# Ranking nanobody mutations against a Bacillales receiver domain protein

The target is the cyclic-phosphate processing Receiver domain-containing protein from Bacillales: MEQRNIFLDDVRPSPDDHILVTTAEDCMLLLKENLPVYHLSLDHDLGSKHTNGFEVVLFLLKNKTFPKRITIHSANAPAGKKMYNHLIDAKRAGVLPAHVKVFHRPLPIRFP

The starting binder is a 118-residue nanobody: QVQLVESGGGLVQPGGSLRLSCAASGFTFSEHAMIWVRQAPGKGPEWIAYILYDLQIFRDDSTKGRFTISRDNAKNTLYLQMTSLKPEDTALYYCARPGFGEGSFAYRGPGTQVTVSS

Modelled complex:
Amino acid sequence: MEQRNIFLDDVRPSPDDHILVTTAEDCMLLLKENLPVYHLSLDHDLGSKHTNGFEVVLFLLKNKTFPKRITIHSANAPAGKKMYNHLIDAKRAGVLPAHVKVFHRPLPIRFP
Amino acid sequence: QVQLVESGGGLVQPGGSLRLSCAASGFTFSEHAMIWVRQAPGKGPEWIAYILYDLQIFRDDSTKGRFTISRDNAKNTLYLQMTSLKPEDTALYYCARPGFGEGSFAYRGPGTQVTVSS
């Protein structure tokens, strides 16, 4: 069965096996499609002061749309930890299914 | 220190309504997810409804549409409005603040009893 991997980031290139999306809105549109998502990797800061990766976390919980693997890769440590902690809290409460793996794996931003 | 205190439980007939309240103190209420949990006699705890900011999630369709979760951040208060109550809703109801690394329900109140019986 074909599965998708999604990488939400407005700065970094995606891994070869990931679909790159640069806005939270496009990420959520892609998550609404009928093909299953295996890995979702999220940045927080997306170049918009009103729309960031935390909105995707809220979307996942609201729509009960859970990739098997969710990574928070933001280099913004406080914001990334907030995204991660809300997902972990939801998992411990049973709101997020126990089989969903959640990781906090910050990626550095490299300039030239 | 974190405190959660529930109120509004009682004895009610089937089809009746109750509004549960959870008074919170000792933390920044508006920044945290809150959850209503119930525990019937001889059974394990069962989460019912979860709220994070304006996002509301129910565990089961059986309580969705009969129960409403809400919060008033200015009053540091969480609510559960229950309508069309059934005998199977009989349980101890408590609110909790889920917490990372502190178990499934890091902070909970003592609960308020809801008994639905004719």

The target site is mostly helical. It combines the nonpolar Phe54, Leu58, Leu61, Ala90 and Ala93 with the polar Lys62, Lys82, His86, Asp89 and Arg92, while loops supply Lys64, Gly94 and Val95. The nanobody meets it mainly through CDR2, along with CDR3 and framework residue Trp47.

All structures and binding effects here are computed and would need experiments to confirm them. Numbering is sequential along each chain and follows no antibody scheme. Every mutation is in the binder, and each trial is compared with the parent sequence, the best design up to that point.

## Trial 1: S104P

Ser104 in CDR3 only grazes target Arg92 and Ala93. What does proline do here?

Prediction: The variant is a better predicted binder, and S104P is kept. Pro104 has no steady target contact, but binder Pro98 gains one with target Ala93 while binder Ile57 loses target Val95. Proline may help indirectly by stiffening the loop.

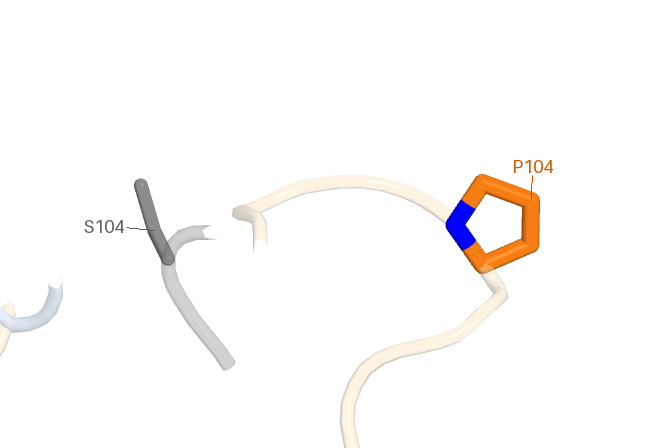
S104P in overlay, with the old side chain gray and the new one orange; target residues, otherwise blue, are too distant to draw. Each close-up shows one of several predicted models, with close polar atoms joined by dashes; the discussion ignores those that don't recur across predictions.

## Trial 2: Y53E

Tyr53 in CDR2 lies against target Phe54 and Lys82 and hydrogen-bonds to the lysine. How does glutamate compare?

Prediction: Y53E is expected to reduce affinity sharply in this parent sequence and is dropped. The complex cannot be modelled reliably, so no contacts explain why an acid fares badly near a lysine.

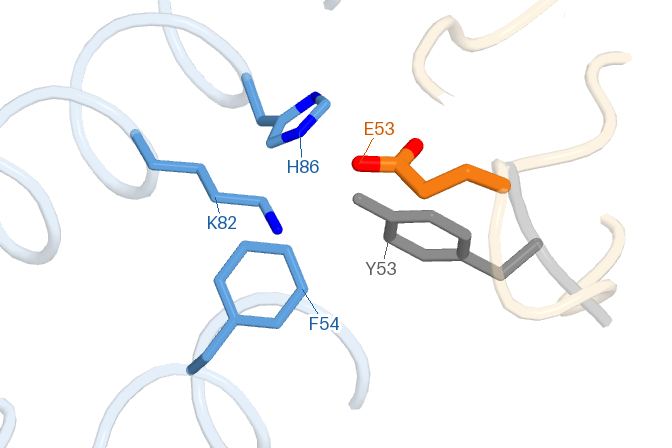
Y53E laid onto the earlier pose, with target Phe54, Lys82 and His86.

## Trial 3: L52I

Leu52 in CDR2 rests on target Leu58 and His86. What follows from swapping it for its isomer?

Prediction: L52I is predicted to stabilize the complex and joins the parent sequence. Ile52 keeps both partners, and binder Tyr50 gains contact with target Ala90. Branching nearer the backbone may seat CDR2 more snugly.

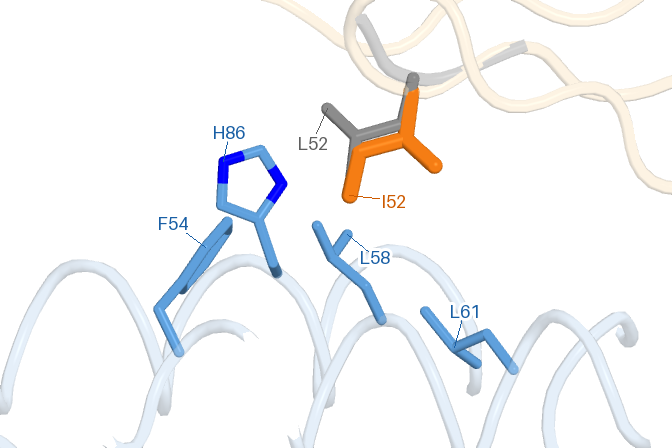
L52I with target Phe54, Leu58, Leu61 and His86.

## Trial 4: R59Q

Arg59 in CDR2 makes only marginal contact with target Lys64. What happens with neutral glutamine?

Prediction: This is a far poorer predicted binder, so Arg59 stays. No dependable pose emerges, and arginine's slight contact does not account for so large a loss.

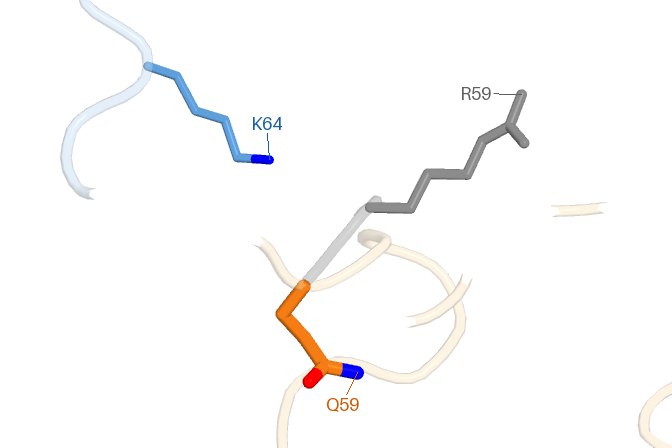
R59Q laid onto the earlier pose, with target Lys64.

## Trial 5: Y50G/I52L/F58N

In CDR2, Tyr50 touches target Ala90 and Val95, Ile52 touches target Leu58 and His86, and the Phe58 backbone hydrogen-bonds to target Lys64. How do glycine, leucine and asparagine fare?

Prediction: Expected affinity falls steeply, and the set is discarded. The binding mode becomes uncertain. Removing the Tyr50 ring plausibly leaves a gap over nonpolar surface, but no single mutation can be blamed.

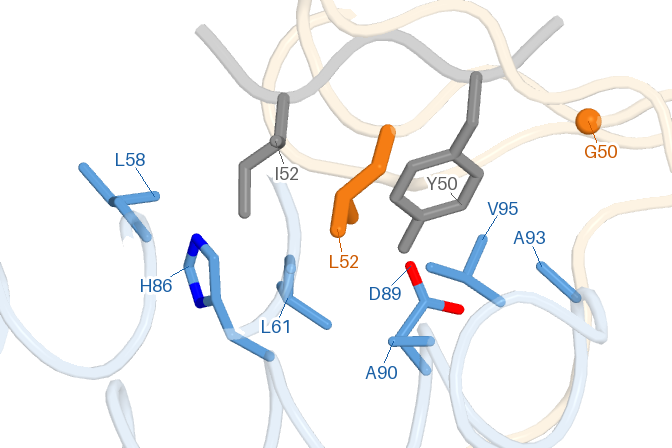
Y50G and I52L with target residues including Leu58, His86, Ala90 and Val95.

## Trial 6: I52Y

Ile52 sits against target Leu58 and His86. What is the effect of an aromatic ring there?

Prediction: I52Y is predicted to destabilize the complex severely, and isoleucine remains. The nanobody cannot be placed with confidence. A space that accepts leucine or isoleucine may be too tight for tyrosine.

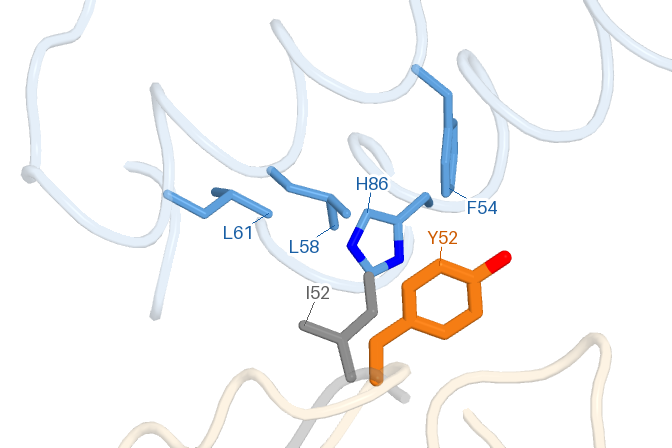
I52Y with target Phe54, Leu58, Leu61 and His86.

## Trial 7: Y50M

Tyr50 covers target Ala90 and Val95. How does flexible, nonpolar methionine compare?

Prediction: It makes a much poorer predicted binder and is not kept. Met50 touches target Ala93 and Val95 in a shifted pose. Binder His32 and Ala33 gain hydrogen bonds to target Asp89, but binder Trp47 loses its hold on target Gly94 and Val95. The rigid tyrosine ring probably helps set the docking angle.

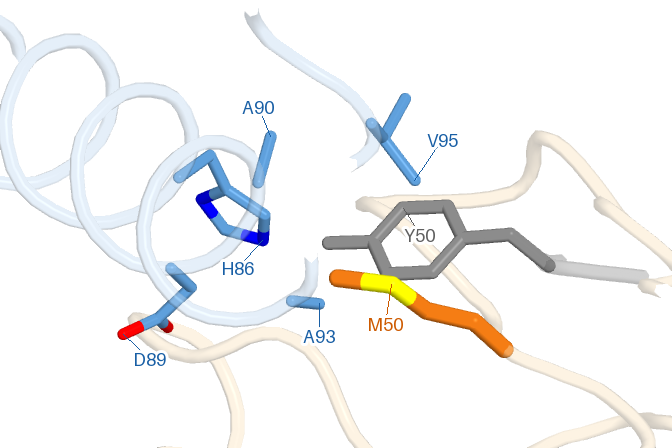
Y50M with target His86, Asp89, Ala90, Ala93 and Val95.

## Trial 8: G99K

The backbone of Gly99 in CDR3 hydrogen-bonds to target Arg92. What does a lysine side chain change?

Prediction: G99K is expected to reduce affinity, so glycine stays. The hydrogen bond disappears, and Lys99 only brushes target Asp89 and Arg92. The loop may favor a backbone shape that glycine adopts most easily.

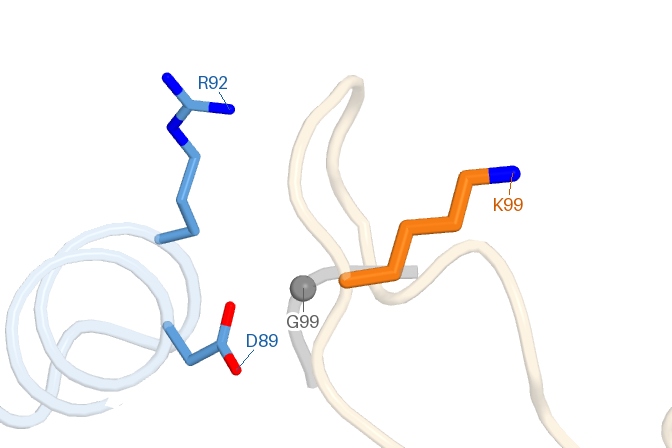
G99K with target Asp89 and Arg92.

## Trial 9: P104D

Pro104 now lies at the edge of contact with target Arg92. What happens with negatively charged aspartate?

Prediction: The variant is a poorer predicted binder, and Pro104 is retained. Asp104 forms no salt bridge, merely skimming target Arg92, and binder Trp47 loses its packing and hydrogen bond with target Gly94. Proline outranks both serine and aspartate, which suggests that loop shape matters here.

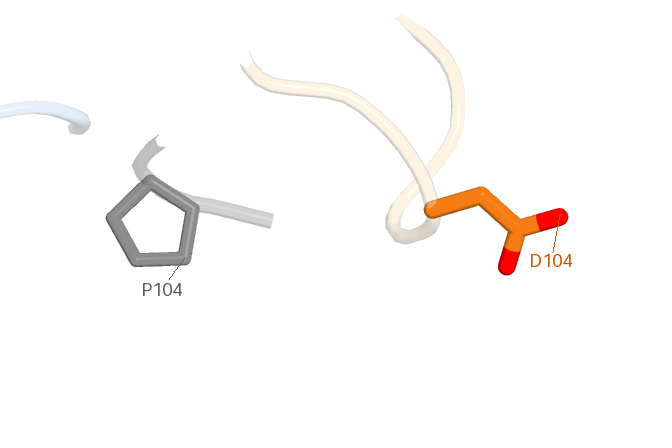
P104D in overlay, with no target residue near enough to draw.

## Trial 10: L55Y/I57D/F105L

In CDR2, Leu55 contacts target Leu58 and Lys62, and Ile57 contacts target Leu61. Phe105 in CDR3 meets target Ala93. How do tyrosine, aspartate and leucine perform?

Prediction: Together they are predicted to destabilize the complex greatly and are dropped. No reliable pose is found. Placing a charge against target Leu61 could be costly, though that mutation is not tested alone.

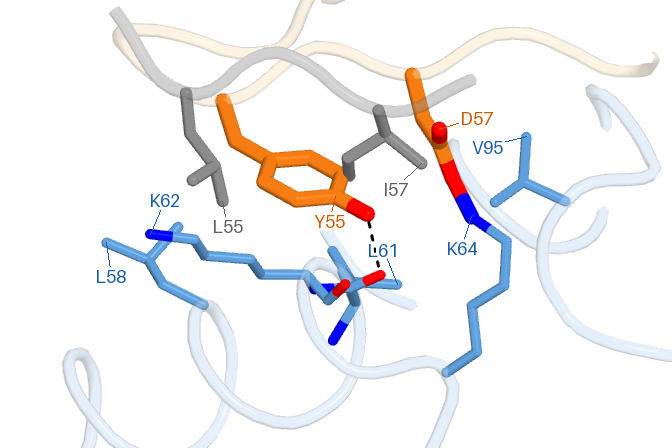
L55Y and I57D with target Leu58, Leu61, Lys62, Lys64 and Val95.

## Trial 11: I57M/F58W/P98H

Binder Ile57 leans on target Leu61, the binder's Phe58 backbone bonds to target Lys64, and Pro98 in CDR3 touches target Ala93. What do methionine, tryptophan and histidine do?

Prediction: A far poorer predicted binder results, leaving the parent sequence unchanged. Its placement on the target is unresolved. Added bulk or the loss of proline's rigidity may contribute, but these cannot be separated.

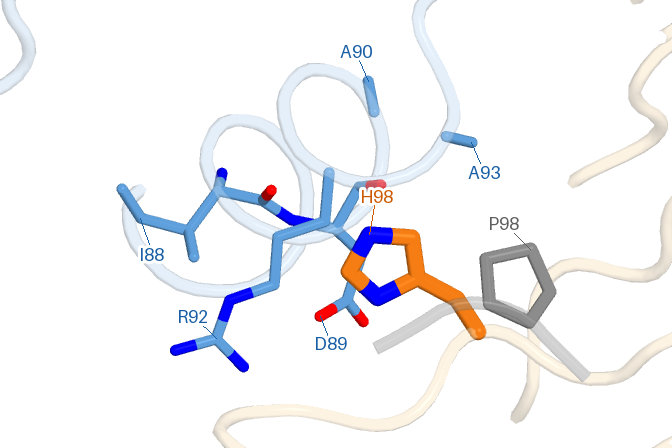
P98H laid onto the earlier pose, with target residues including Asp89, Arg92 and Ala93.

## Trial 12: I52Y/L55V/E102R

Binder Ile52 meets target Leu58 and His86, binder Leu55 meets target Leu58 and Lys62, and Glu102 in CDR3 has no lasting contact. What comes of tyrosine, valine and arginine?

Prediction: The set is expected to reduce affinity greatly and is rejected. It gives no trustworthy model. I52Y does the same alone in trial 6, so little can be learned about the other two mutations.

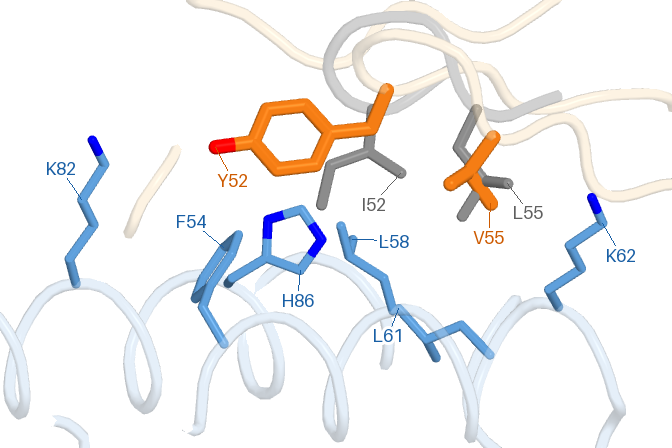
I52Y and L55V with target residues including Phe54, Leu58, Lys62 and His86.

## Trial 13: Y53E

Tyr53 still contacts target Phe54 and hydrogen-bonds to target Lys82. How does glutamate fare in the parent sequence carrying L52I/S104P?

Prediction: Here Y53E is expected to enhance affinity, and it is carried forward. Glu53 touches target Phe54 and forms a salt bridge with target Lys82, the likely source of the gain. Only L52I separates this variant from that of trial 2, so the neighboring residue may determine whether the charges can pair.

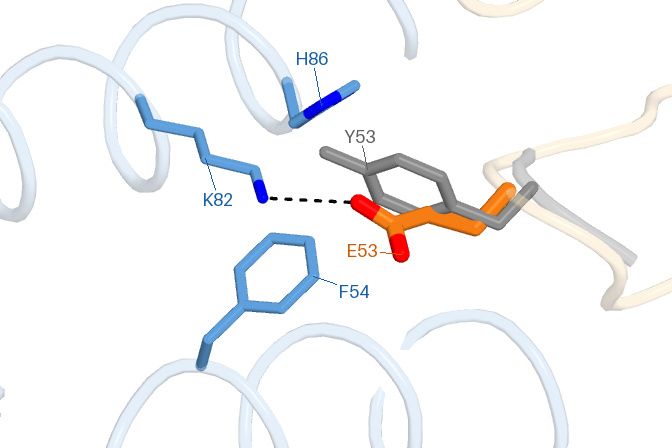
Y53E with target Phe54, Lys82 and His86.

## Trial 14: I52L/L55W/P98H

Binder Ile52 and Leu55 share target Leu58 and reach target His86 and Lys62, respectively, while binder Pro98 now rests on target Asp89. How do leucine, tryptophan and histidine compare?

Prediction: They are predicted to destabilize the complex strongly, and none is kept. The pose is undetermined, as is the cause. Tryptophan may crowd the interface, P98H also appears in trial 11, and Leu52 beside Glu53 recreates the pairing of trial 2.

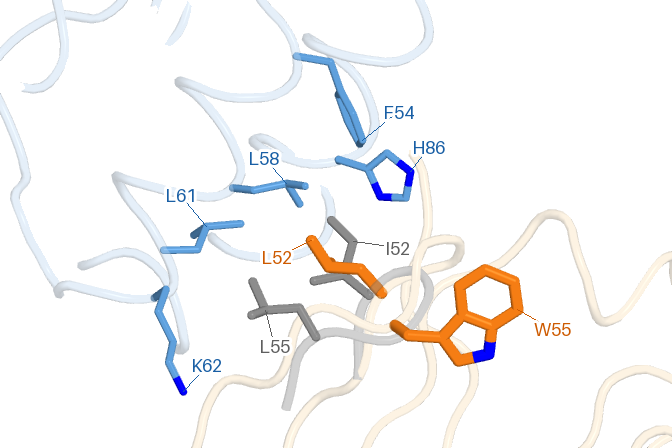
I52L and L55W laid onto the earlier pose, with target residues including Leu58, Lys62 and His86.

## Trial 15: Q56P

Gln56 in CDR2 hydrogen-bonds through its backbone to target Lys62. What does proline change?

Prediction: Expected affinity is about the same, and the parent sequence keeps Gln56. Pro56 preserves the bond, presumably because it uses the backbone carbonyl, which proline also has.

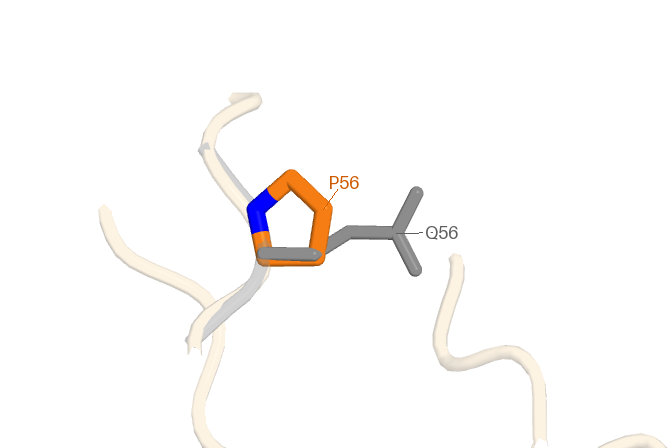
Q56P, with no target residue near enough to draw.

## Trial 16: G99S

Binder Gly99 still makes its backbone hydrogen bond to target Arg92. What happens with a small serine side chain?

Prediction: G99S gives a poorer predicted binder and is set aside. Ser99 loses the bond and only grazes target Asp89 and Arg92, although binder Pro98 and Phe100 gain contacts with target Ala93 and Ile88, respectively. As with lysine, adding a side chain seems to disturb the loop.

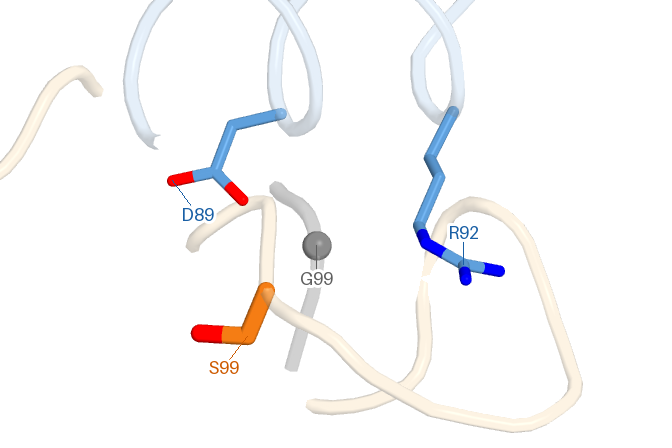
G99S with target Asp89 and Arg92.

## Trial 17: L55V/Q56P/F100G

Binder Leu55 touches target Leu58 and Lys62, the binder's Gln56 backbone bonds to that lysine, and Phe100 in CDR3 has no stable contact. What do valine, proline and glycine do?

Prediction: The combination is predicted to stabilize the complex and is adopted. Val55 keeps both partners, while Pro56 and Gly100 lightly touch target Lys62 and Arg92, respectively. Binder Glu53 loses contact with target Phe54, and binder Gly99 loses its bond to target Arg92. These contacts do not explain the gain, and no one mutation can be credited.

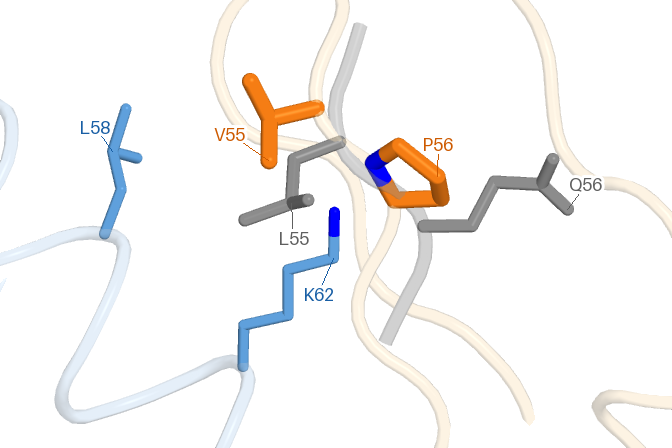
L55V and Q56P with target Leu58 and Lys62.

## The resulting design

The best design overall carries L52I/Y53E/L55V/Q56P/F100G/S104P. It is a far better predicted binder than the start, with a confidently modelled interface.

Its sequence is: QVQLVESGGGLVQPGGSLRLSCAASGFTFSEHAMIWVRQAPGKGPEWIAYIIEDVPIFRDDSTKGRFTISRDNAKNTLYLQMTSLKPEDTALYYCARPGGGEGPFAYRGPGTQVTVSS

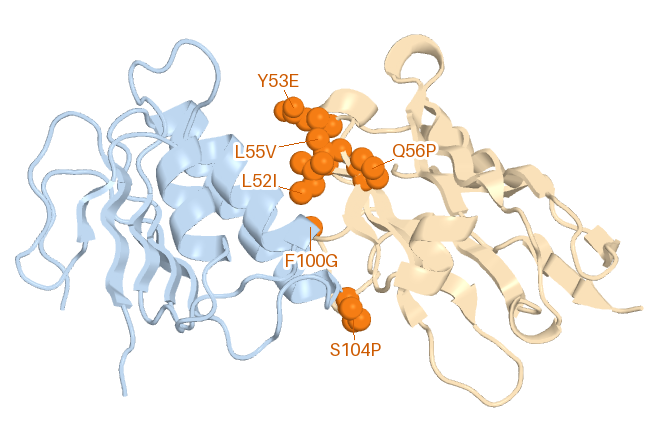
The whole final complex, with the target pale blue, the binder pale orange and the side chains that differ from the start as orange spheres.

## What this target wants from a binder

The predictions favor an interface carried by CDR2, with branched aliphatic side chains on the nonpolar helical surface. Binder Ile52 covers target Phe54, Leu58 and His86, while binder Val55 and Ile57 together cover target Leu58, Leu61 and Lys62. Tyrosine is preferred at binder position 50, where it lies on target Ala90 and Val95 and hydrogen-bonds to the Ala90 backbone. Binder Trp47, Pro98 and Phe105 extend the packing to target Val95, Asp89 and Ala93, respectively.

The favored polar links are a backbone hydrogen bond from binder Phe58 to target Lys64 and, with Ile52 in place, a salt bridge from binder Glu53 to target Lys82. The predictions also favor binder Arg59, Gly99 and Pro104 despite their limited direct contact.

They disfavor replacing the ring at binder position 50, putting tyrosine at 52 and adding a side chain at 99. Large aromatics at 55, aspartate at 57 and histidine at 98 also merit caution, although they appear only in combinations.